Client: The target is ribosome maturation factor RimM from Gammaproteobacteria: MKSGKKILVGKISNPHGIKGWVKVISFTDPIENILSYKKWTLSDNEIEKTCQLEDSRIQGNKIVIKLEGVNDRDDADLLKNLQIKVNRFDLPKLDENSYYWGDLIDFNVIDTKGKHVGKVDSLFSTGSNDVLVIIDEAKERLLVPFIMEEVIKCVDLAKELISIDWPDYE

The starting nanobody, numbered sequentially along its chain, is: QVQLQESGGGLVEAGGSLRLSCLGSGLISDLYVMGWFRQAPGKEREFVASISLSGIIINYADSVKGRFTISRDNAKNTVYLQMSSLKPEDTAVYYCAGRDWSNRAVWGQGTQVTVSS

A model of the two together, with the target as the first chain:
């Protein structure tokens, strides 16, 4: 199975302004926990579209957010009432950068330019950080520190994909 | 990349009906959400209606609720806007739009609807 279970955490409401921001109705408790997730899935119960949360603000008792690629009011108007789901592995009670290692095995790894690097073979801990073991197509091992933001740019559980920025992988 | 072509615009008397069609050059299932907008001369473009790919989520602007119906026909690769009880203020260029799976906006070139009093 390619993706983990997704849970409903909110829905898109009306546009906010003219720059593509939208109001959000959060179902999390507290309501701002929805903002702990950086990758959102928009859904109509049958179709799912993953989007990246670009920015957010809390203004009084309302939450407004900016999704990547949603840049004007017309873009925002098309999204009204779509559900917001997140992967269960991204639940607020876990650090969004925390993953069960078994779930990452066999993920495809790409560099920041989209070039395929290999697949995840295993992970281990050094005490200072976790290390991602990647096997490339030539069956050579590449050891990459599992450091979110610095080295690991994205972990997409739904696509089973990890994006890395690691200049020494050759 | 999907391209959108509107048709079905024209002149109609107040109280009349008109159906707009929006045909995709590629599969409209590549657009996870589609909708209609309109722009009257000298005014900002405004939202009219939207429909999700599955058809489960449909939205209307307050000004058209109860008079307009958006629908889609995947077999014909077409999204429709059925307009009834038309008013002179519905006069505008109507645009079909959507967002693809790469989250790019796709727009048609528009079709003129003119409602005479």
């Amino acid at each position: 199975m390619k993706s983990g279970k997704k849970i409903l955490v909110g829905k898109i409401s009306n546009p906010h302004g003219i720059k593509g921001w939208v109001k959000v109705i959060s179902f999390t408790d507290p309501i701002e926990n929805i903002l702990s997730y950086k990758k959102w899935t928009l859904s109509d119960n049958e179709i799912e579209k993953t989007c990246q949360l670009e920015d957010s603000r809390i203004q009084g008792n309302k939450i407004v957010i900016k999704l990547e690629g949603v840049n004007d009011r017309d873009d925002a108007d098309l999204l009204k009432n779509l559900q917001i789901k997140v992967n269960r592995f991204d639940l607020p009670k876990l650090d969004e950068n925390s993953y069960y290692w078994g779930d990452l095995i066999d993920f495809n790894v790409i560099d920041t330019k989209g070039k395929h690097v290999g697949k995840v073979d295993s992970l281990f801990s050094t005490g200072s950080n976790d290390v991602l073991v990647i096997i490339d197509e030539a069956k050579e091992r590449l050891l990459v520190p599992f450091i979110m933001e610095e080295v690991i740019k994205c972990v997409d559980l739904a696509k089973e994909l990890i994006s890395i920025d690691w200049p020494d992988y050759e | 990349q999907v391209q959108l072509q509107e048709s079905g615009g024209g002149l109609v008397e107040a109280g009349g009906s008109l159906r707009l069609s929006c045909l995709g050059s590629g599969l409209i299932s590549d657009l996870y959400v589609m909708g209609w907008f309109r722009q009257a001369p000298g005014k900002e473009r405004e939202f009219v209606a939207s429909i999700s790919l599955s058809g489960i989520i449909i939205n209307y602007a307050d000004s058209v609720k109860g008079r307009f119906t958006i629908s889609r026909d995947n077999a014909k690769n077409t999204v429709y806007l059925q307009m009834s009880s038309l008013k002179p203020e519905d006069t505008a260029v109507y645009y079909c739009a959507g967002r693809d799976w790469s989250n790019r906006a796709v727009w048609g070139q528009g079709t003129q609807v003119t409602v005479s009093s």

Consultant: Every structure and outcome here is predicted by computation, not measured.

Client: Is the Y32L, L53D, W101L variant a poorer binder than the starting design?

Consultant: Yes, it is predicted to be far poorer, with no reliable placement. Originally, the binder's Tyr32 in CDR1 rests against target Lys49 and Leu79, Leu53 in CDR2 against Ile47, and Trp101 in CDR3 along Ile47 to Lys49. Removing aromatic surface and putting a charge beside Ile47 could both hurt.

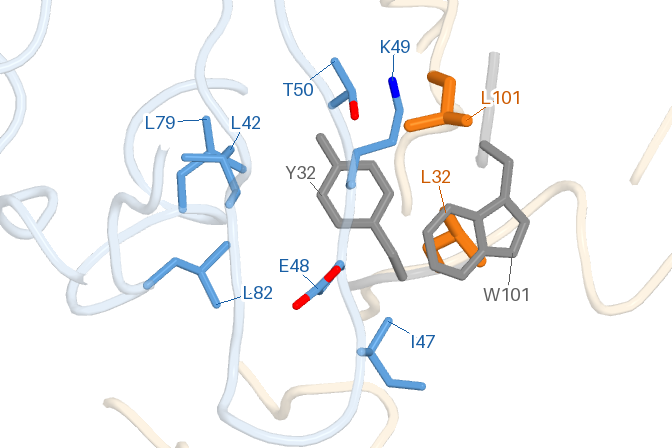
Y32L and W101L are overlaid on the earlier pose, old side chains gray and new ones orange, with target residues including Ile47, Lys49 and Leu79 in blue. These views use one predicted model apiece and draw its polar contacts as dashes; the text follows the consensus of the predictions, so the two can differ.

Client: What consequence do S50Y, S52G and L53Y have for binding?

Consultant: Predicted binding becomes much weaker, and the pose is uncertain. Glycine removes the hydroxyl with which binder Ser52 can hydrogen-bond to target Asp44. The tyrosines may also crowd the interface, where Ser50 grazes target Asp77 and Leu78, and Leu53 meets Ile47.

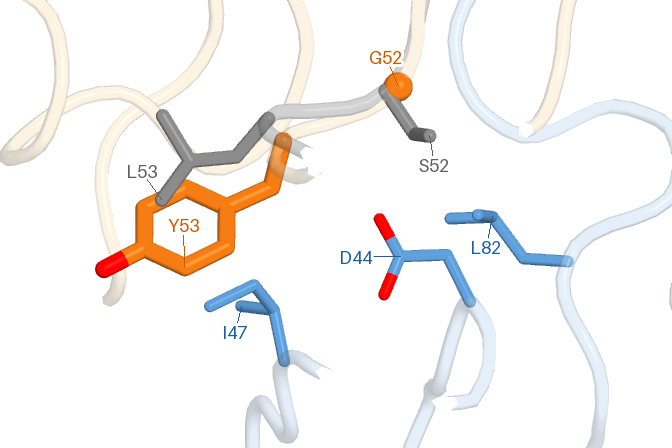
L53Y and S52G are overlaid on the earlier pose beside target Asp44, Ile47 and Leu82.

Client: Do I56N and W101Q make a better or a worse binder?

Consultant: A better one, as modelled, and it becomes the running best. Binder Ile56 leans on target Glu46, whereas Asn56 hydrogen-bonds to the Asp44 backbone, plausibly suiting this acidic loop better. Binder Gln101 gives up tryptophan's packing but keeps the backbone hydrogen bond to target Lys49, so the large ring seems dispensable.

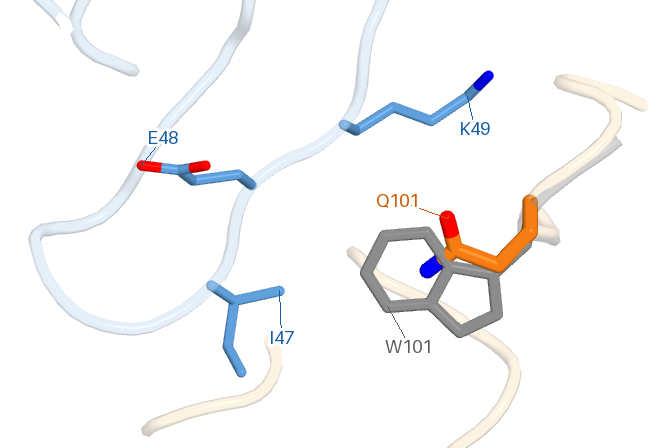
W101Q is shown beside target Ile47, Glu48 and Lys49.

Client: Rate S52F, I57H and N59Q as a modification.

Consultant: Most likely very harmful, with no dependable pose. Phenylalanine cannot replace binder Ser52's hydrogen bond to target Asp44. The other swaps may disturb Ile57's fit against target Asp44, Asn81 and Leu82, and Asn59's hydrogen bonds to Asn81 and the Lys80 backbone.

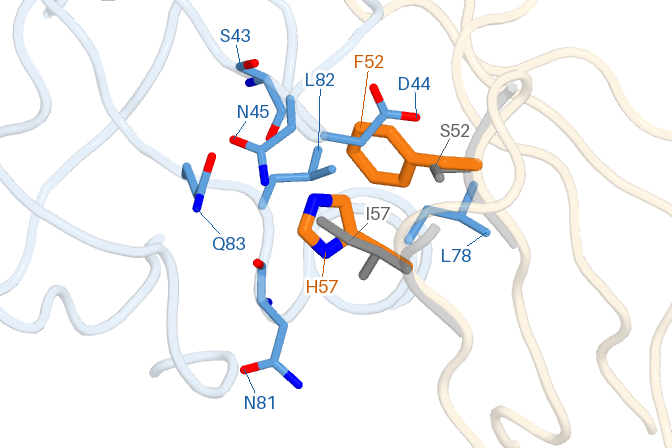
I57H and S52F are overlaid on the earlier pose near target Asp44, Asn81 and Leu82.

Client: Is the S54W, G98D variant a poorer binder than the running best?

Consultant: Yes, far poorer by prediction, and its placement is unresolved. Binder Ser54 hydrogen-bonds to target Asp44, and tryptophan lacks its hydroxyl. Binder Gly98 just brushes target Leu78, so aspartate there may force a charge against a hydrophobic side chain. Either swap could be responsible.

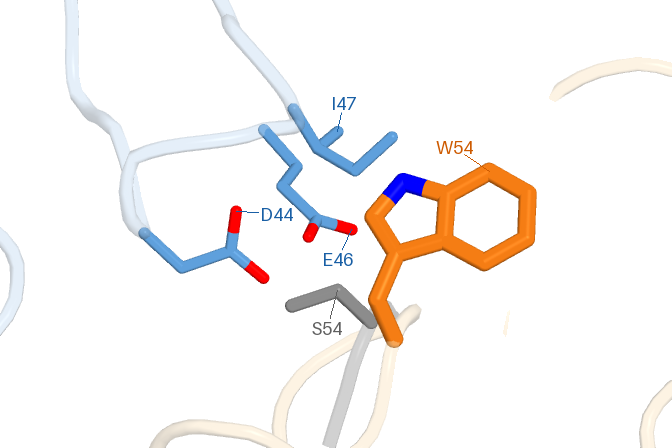
S54W is overlaid on the earlier pose beside target Asp44, Glu46 and Ile47.

Client: What do Y32L and N103Q do to binding?

Consultant: It is expected to weaken greatly, and no clear pose emerges. Leucine may not cover target Lys49 and Leu79 as binder Tyr32 does. Binder Asn103 touches Lys49 and hydrogen-bonds to the target's Glu68 backbone, a spacing the longer glutamine could miss.

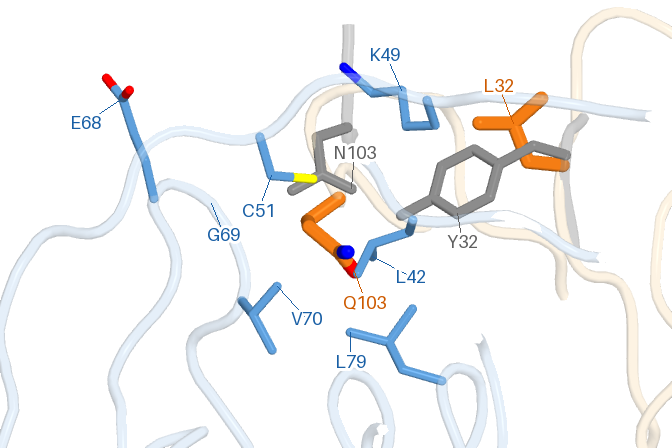
N103Q and Y32L are overlaid on the earlier pose near target Lys49, Glu68 and Leu79.

Client: Would you assess whether N56S with R99L gives a better or a worse binder?

Consultant: A worse one, predicted to sit differently. Binder Arg99 forms a salt bridge with target Asp75, hydrogen-bonds to the Gly69 backbone and lies against Leu78. Leucine can supply neither polar interaction, and instead meets target Phe124 and Val133. Binder position 56 leaves target Asp44 and only skims Glu140 and Glu170.

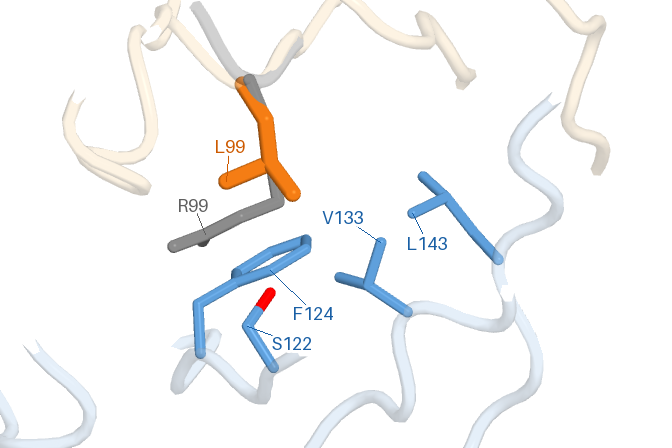
R99L is shown near target Phe124 and Val133, with the old binder overlaid on the new pose.

Client: How do you rate N56S with R99K?

Consultant: Very harmful, most likely, with no trustworthy pose. Lysine keeps the positive charge facing target Asp75, though its reach differs from arginine's. Serine may be too short for binder Asn56's bond to the target's Asp44 backbone. This pair cannot separate those effects.

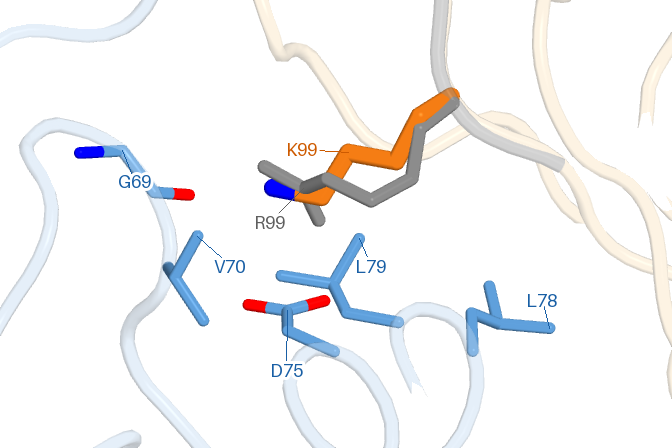
R99K is overlaid on the earlier pose beside target Gly69, Asp75 and Leu78.

Client: Does the R99L, N103G variant bind more poorly than the running best?

Consultant: Yes, much more poorly in the prediction, which cannot place it reliably. The swaps remove the charge paired with target Asp75 and the side chains that bond to the target backbone at Glu68 and Gly69, probably loosening CDR3's hold.

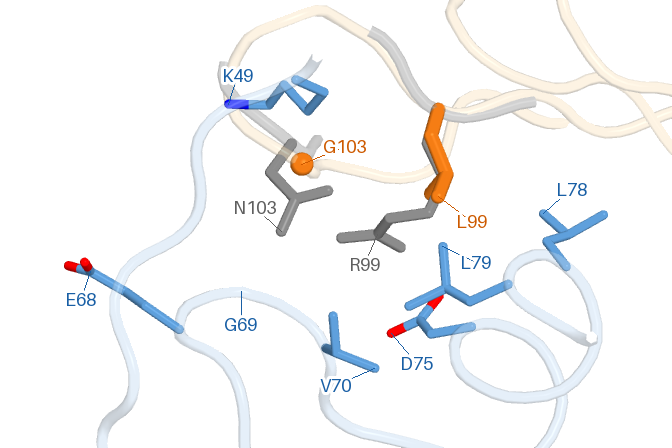
R99L and N103G are overlaid on the earlier pose near target Glu68, Gly69 and Asp75.

Client: What consequence do Y32F and S52K have?

Consultant: Computed binding becomes far weaker, leaving the pose in doubt. Phenylalanine keeps the ring that meets target Lys49 and Leu79 but drops the hydroxyl. Lysine might seem a match for target Asp44, yet it may be too long for the space binder Ser52 occupies.

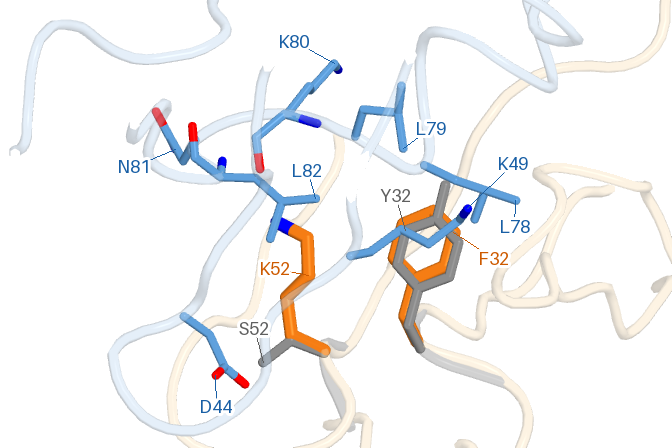
Y32F and S52K are overlaid on the earlier pose near target Asp44, Lys49 and Leu79.

Client: Do S54Y and R99K turn this into a better or a worse binder?

Consultant: A better one by prediction, and it becomes the running best. Binder Tyr54 trades serine's hydrogen bonds to target Asp44 for packing across Glu46 and Ile47. Lys99 preserves arginine's contacts, which casts suspicion on N56S in the earlier pairing. Elsewhere, binder Tyr32 gains contact with target Ile47, binder Asn56 hydrogen-bonds to Glu46, and binder Glu44 forms a salt bridge with Arg73.

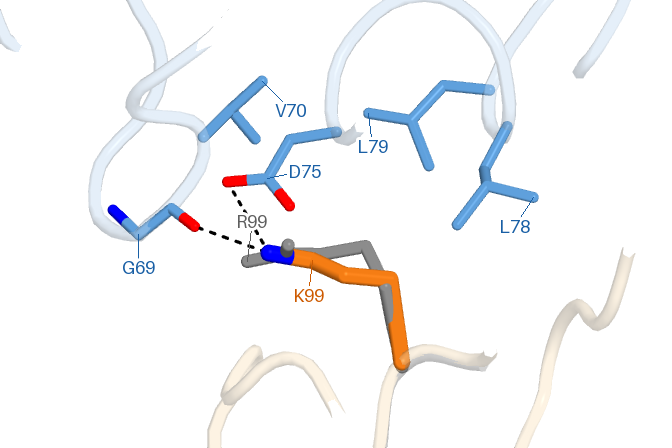
R99K is shown beside target Gly69, Asp75 and Leu78.

Client: Rate the swaps N56G, I57T and Q101E.

Consultant: Most likely very harmful, with no settled pose. Glycine removes the amide that bonds to target Asp44 and Glu46, and threonine offers less hydrophobic surface to target Leu82. Glutamate could keep the backbone bond to target Lys49, but may be repelled by neighbouring Glu48.

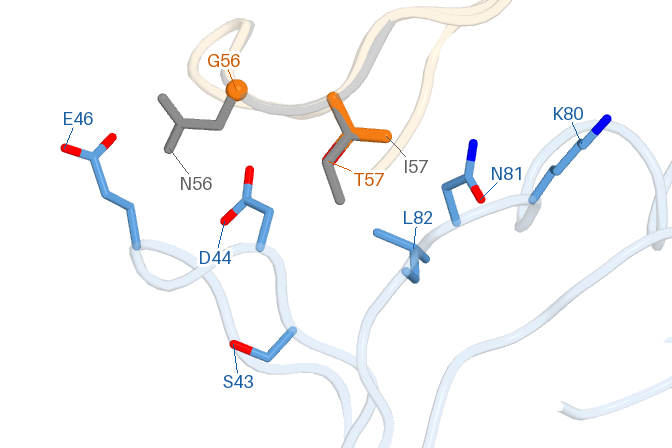
I57T and N56G are overlaid on the earlier pose near target Asp44, Glu46 and Leu82.

Client: Is the L53G, K99R, D100G variant a poorer binder than the running best?

Consultant: No, it is predicted to be far better and takes over as the running best. Binder Gly53 and Tyr54 give up contact with target Ile47, and both gain backbone hydrogen bonds to Asp44. Binder Tyr32 shifts from target Ile47 to Leu82, while Ser50 loses its packing against Leu78. Binder Arg99 keeps the Asp75 salt bridge, and position 100 still only grazes Lys49. Glycine may let CDR2 settle around Asp44, though no swap is tested alone.

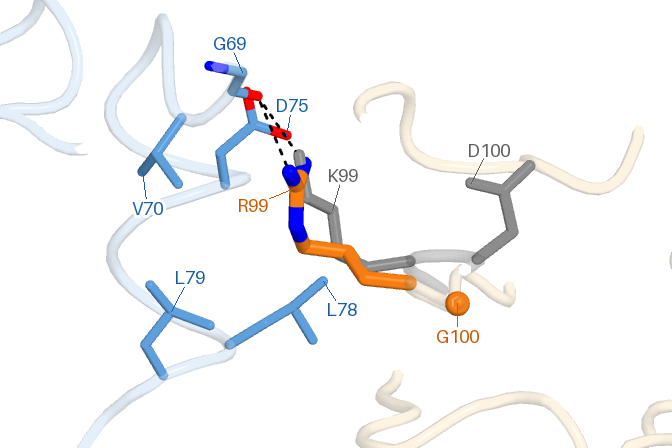
K99R and D100G are shown with target Gly69, Asp75 and Leu78.

Client: What happens to binding with Y32F, N59K and R99Y?

Consultant: It becomes much weaker in the model, and the pose changes. Binder Phe32 now meets target Arg141, Lys59 meets Trp166 and Asp168, and Tyr99 meets Ser122, Phe124 and Val133. Losing the polar links to target Asp75, Lys80 and Asn81 may release the original site.

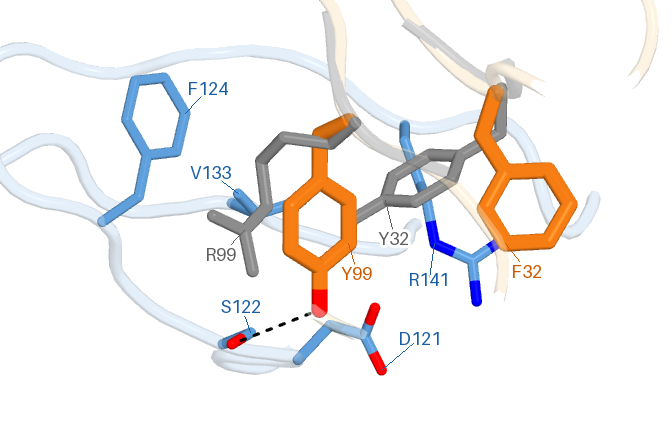
R99Y and Y32F are shown near target Ser122, Phe124 and Arg141, with the old binder overlaid on the new pose.

Client: Is the binder better or worse with G53L, G100D and Q101E?

Consultant: Far worse, by prediction, with no reliable placement. Restoring leucine may disrupt CDR2's backbone bonds to target Asp44. The other swaps add negative charge near target Glu48, whose backbone binder Gln101 hydrogen-bonds to in the running best.

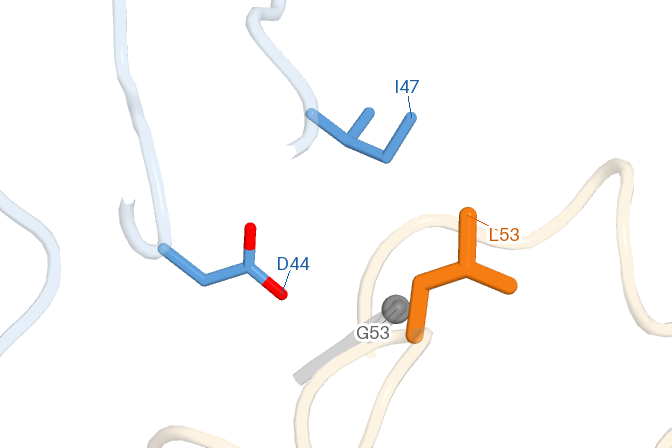
G53L is shown beside target Asp44 and Ile47.

Client: How do Y32L, N56S and Q101L rate?

Consultant: Very harmful, most likely, and the pose is unresolved. The binder loses the ring lying against target Lys49, Leu79 and Leu82, along with the amides that reach the backbones of Asp44 and Glu48. Any of these losses could matter.

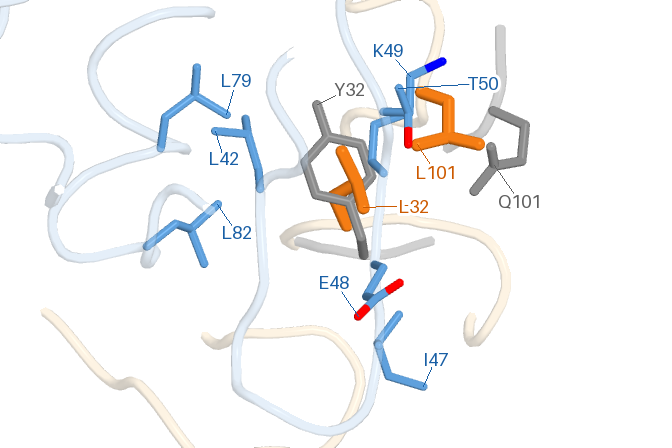
Y32L and Q101L are overlaid on the earlier pose near target Glu48, Lys49 and Leu79.

Client: Is the Y32T, N59I, N103T variant poorer than the running best?

Consultant: Yes, it is expected to bind far more poorly, with no clear pose. Threonine is much smaller than binder Tyr32, and isoleucine cannot reproduce Asn59's hydrogen bonds to target Lys80 and Asn81. Branched Thr103 may also fit less well against target Glu68 and Gly69.

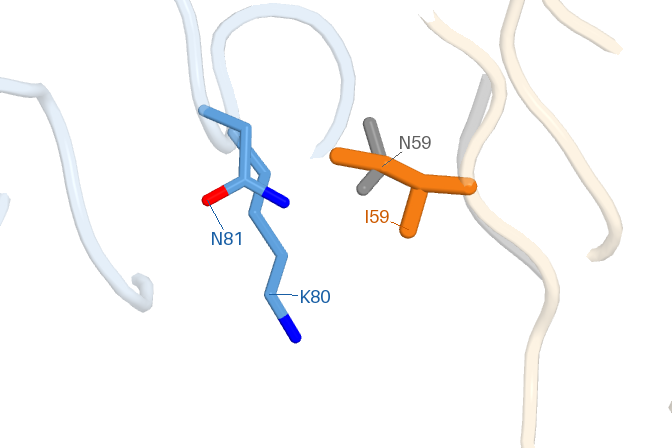
N59I is overlaid on the earlier pose beside target Lys80 and Asn81.

Client: What consequence do Y54S and N56I have for binding?

Consultant: Predicted binding becomes much weaker, with uncertain placement. The swaps remove binder Tyr54's ring from target Glu46 and Asn56's hydrogen bond from the Asp44 backbone. Both restore starting residues, so contacts alone don't explain so large a drop; their effect may depend on neighbours such as binder Gly53.

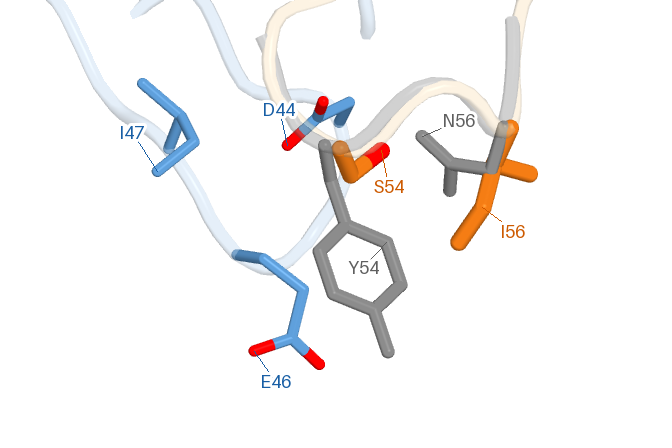
Y54S and N56I are overlaid on the earlier pose near target Asp44, Glu46 and Ile47.

Client: Which design is best overall?

Consultant: The one carrying L53G, S54Y, I56N, D100G and W101Q, with a confidently modelled interface and far better predicted binding than the start: QVQLQESGGGLVEAGGSLRLSCLGSGLISDLYVMGWFRQAPGKEREFVASISGYGNIINYADSVKGRFTISRDNAKNTVYLQMSSLKPEDTAVYYCAGRGQSNRAVWGQGTQVTVSS

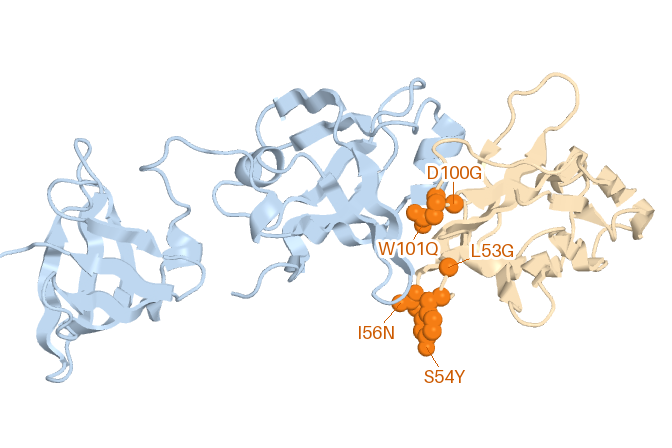
The final complex shows the target in pale blue and the binder in pale orange, with side chains that differ from the start as orange spheres.

Client: What does this target want from a binder?

Consultant: The predictions favor a CDR2 that surrounds target Asp44 with hydrogen bonds, using small Ser52, the backbones of Gly53 and Tyr54, and the amide of Asn56. Alongside, hydrophobic Ile57 and polar Asn59 engage target Lys80 to Leu82. In CDR3, they favor arginine or lysine at 99 for target Asp75, and neutral amides at 101 and 103.

They also favor keeping binder Tyr32 against target Lys49, Leu79 and Leu82. Binder Val33, Phe37, Phe47 and Trp107 cover the target helix around Asp74 to Leu78, and binder Arg45 pairs with Asp74, though no swap tests these.

The predictions argue against replacing binder Tyr32, Ser52, Asn56 or Asn59, removing the charge at 99, or adding acidic residues near this acidic surface. Because every variant combines swaps, each single-position preference remains an inference.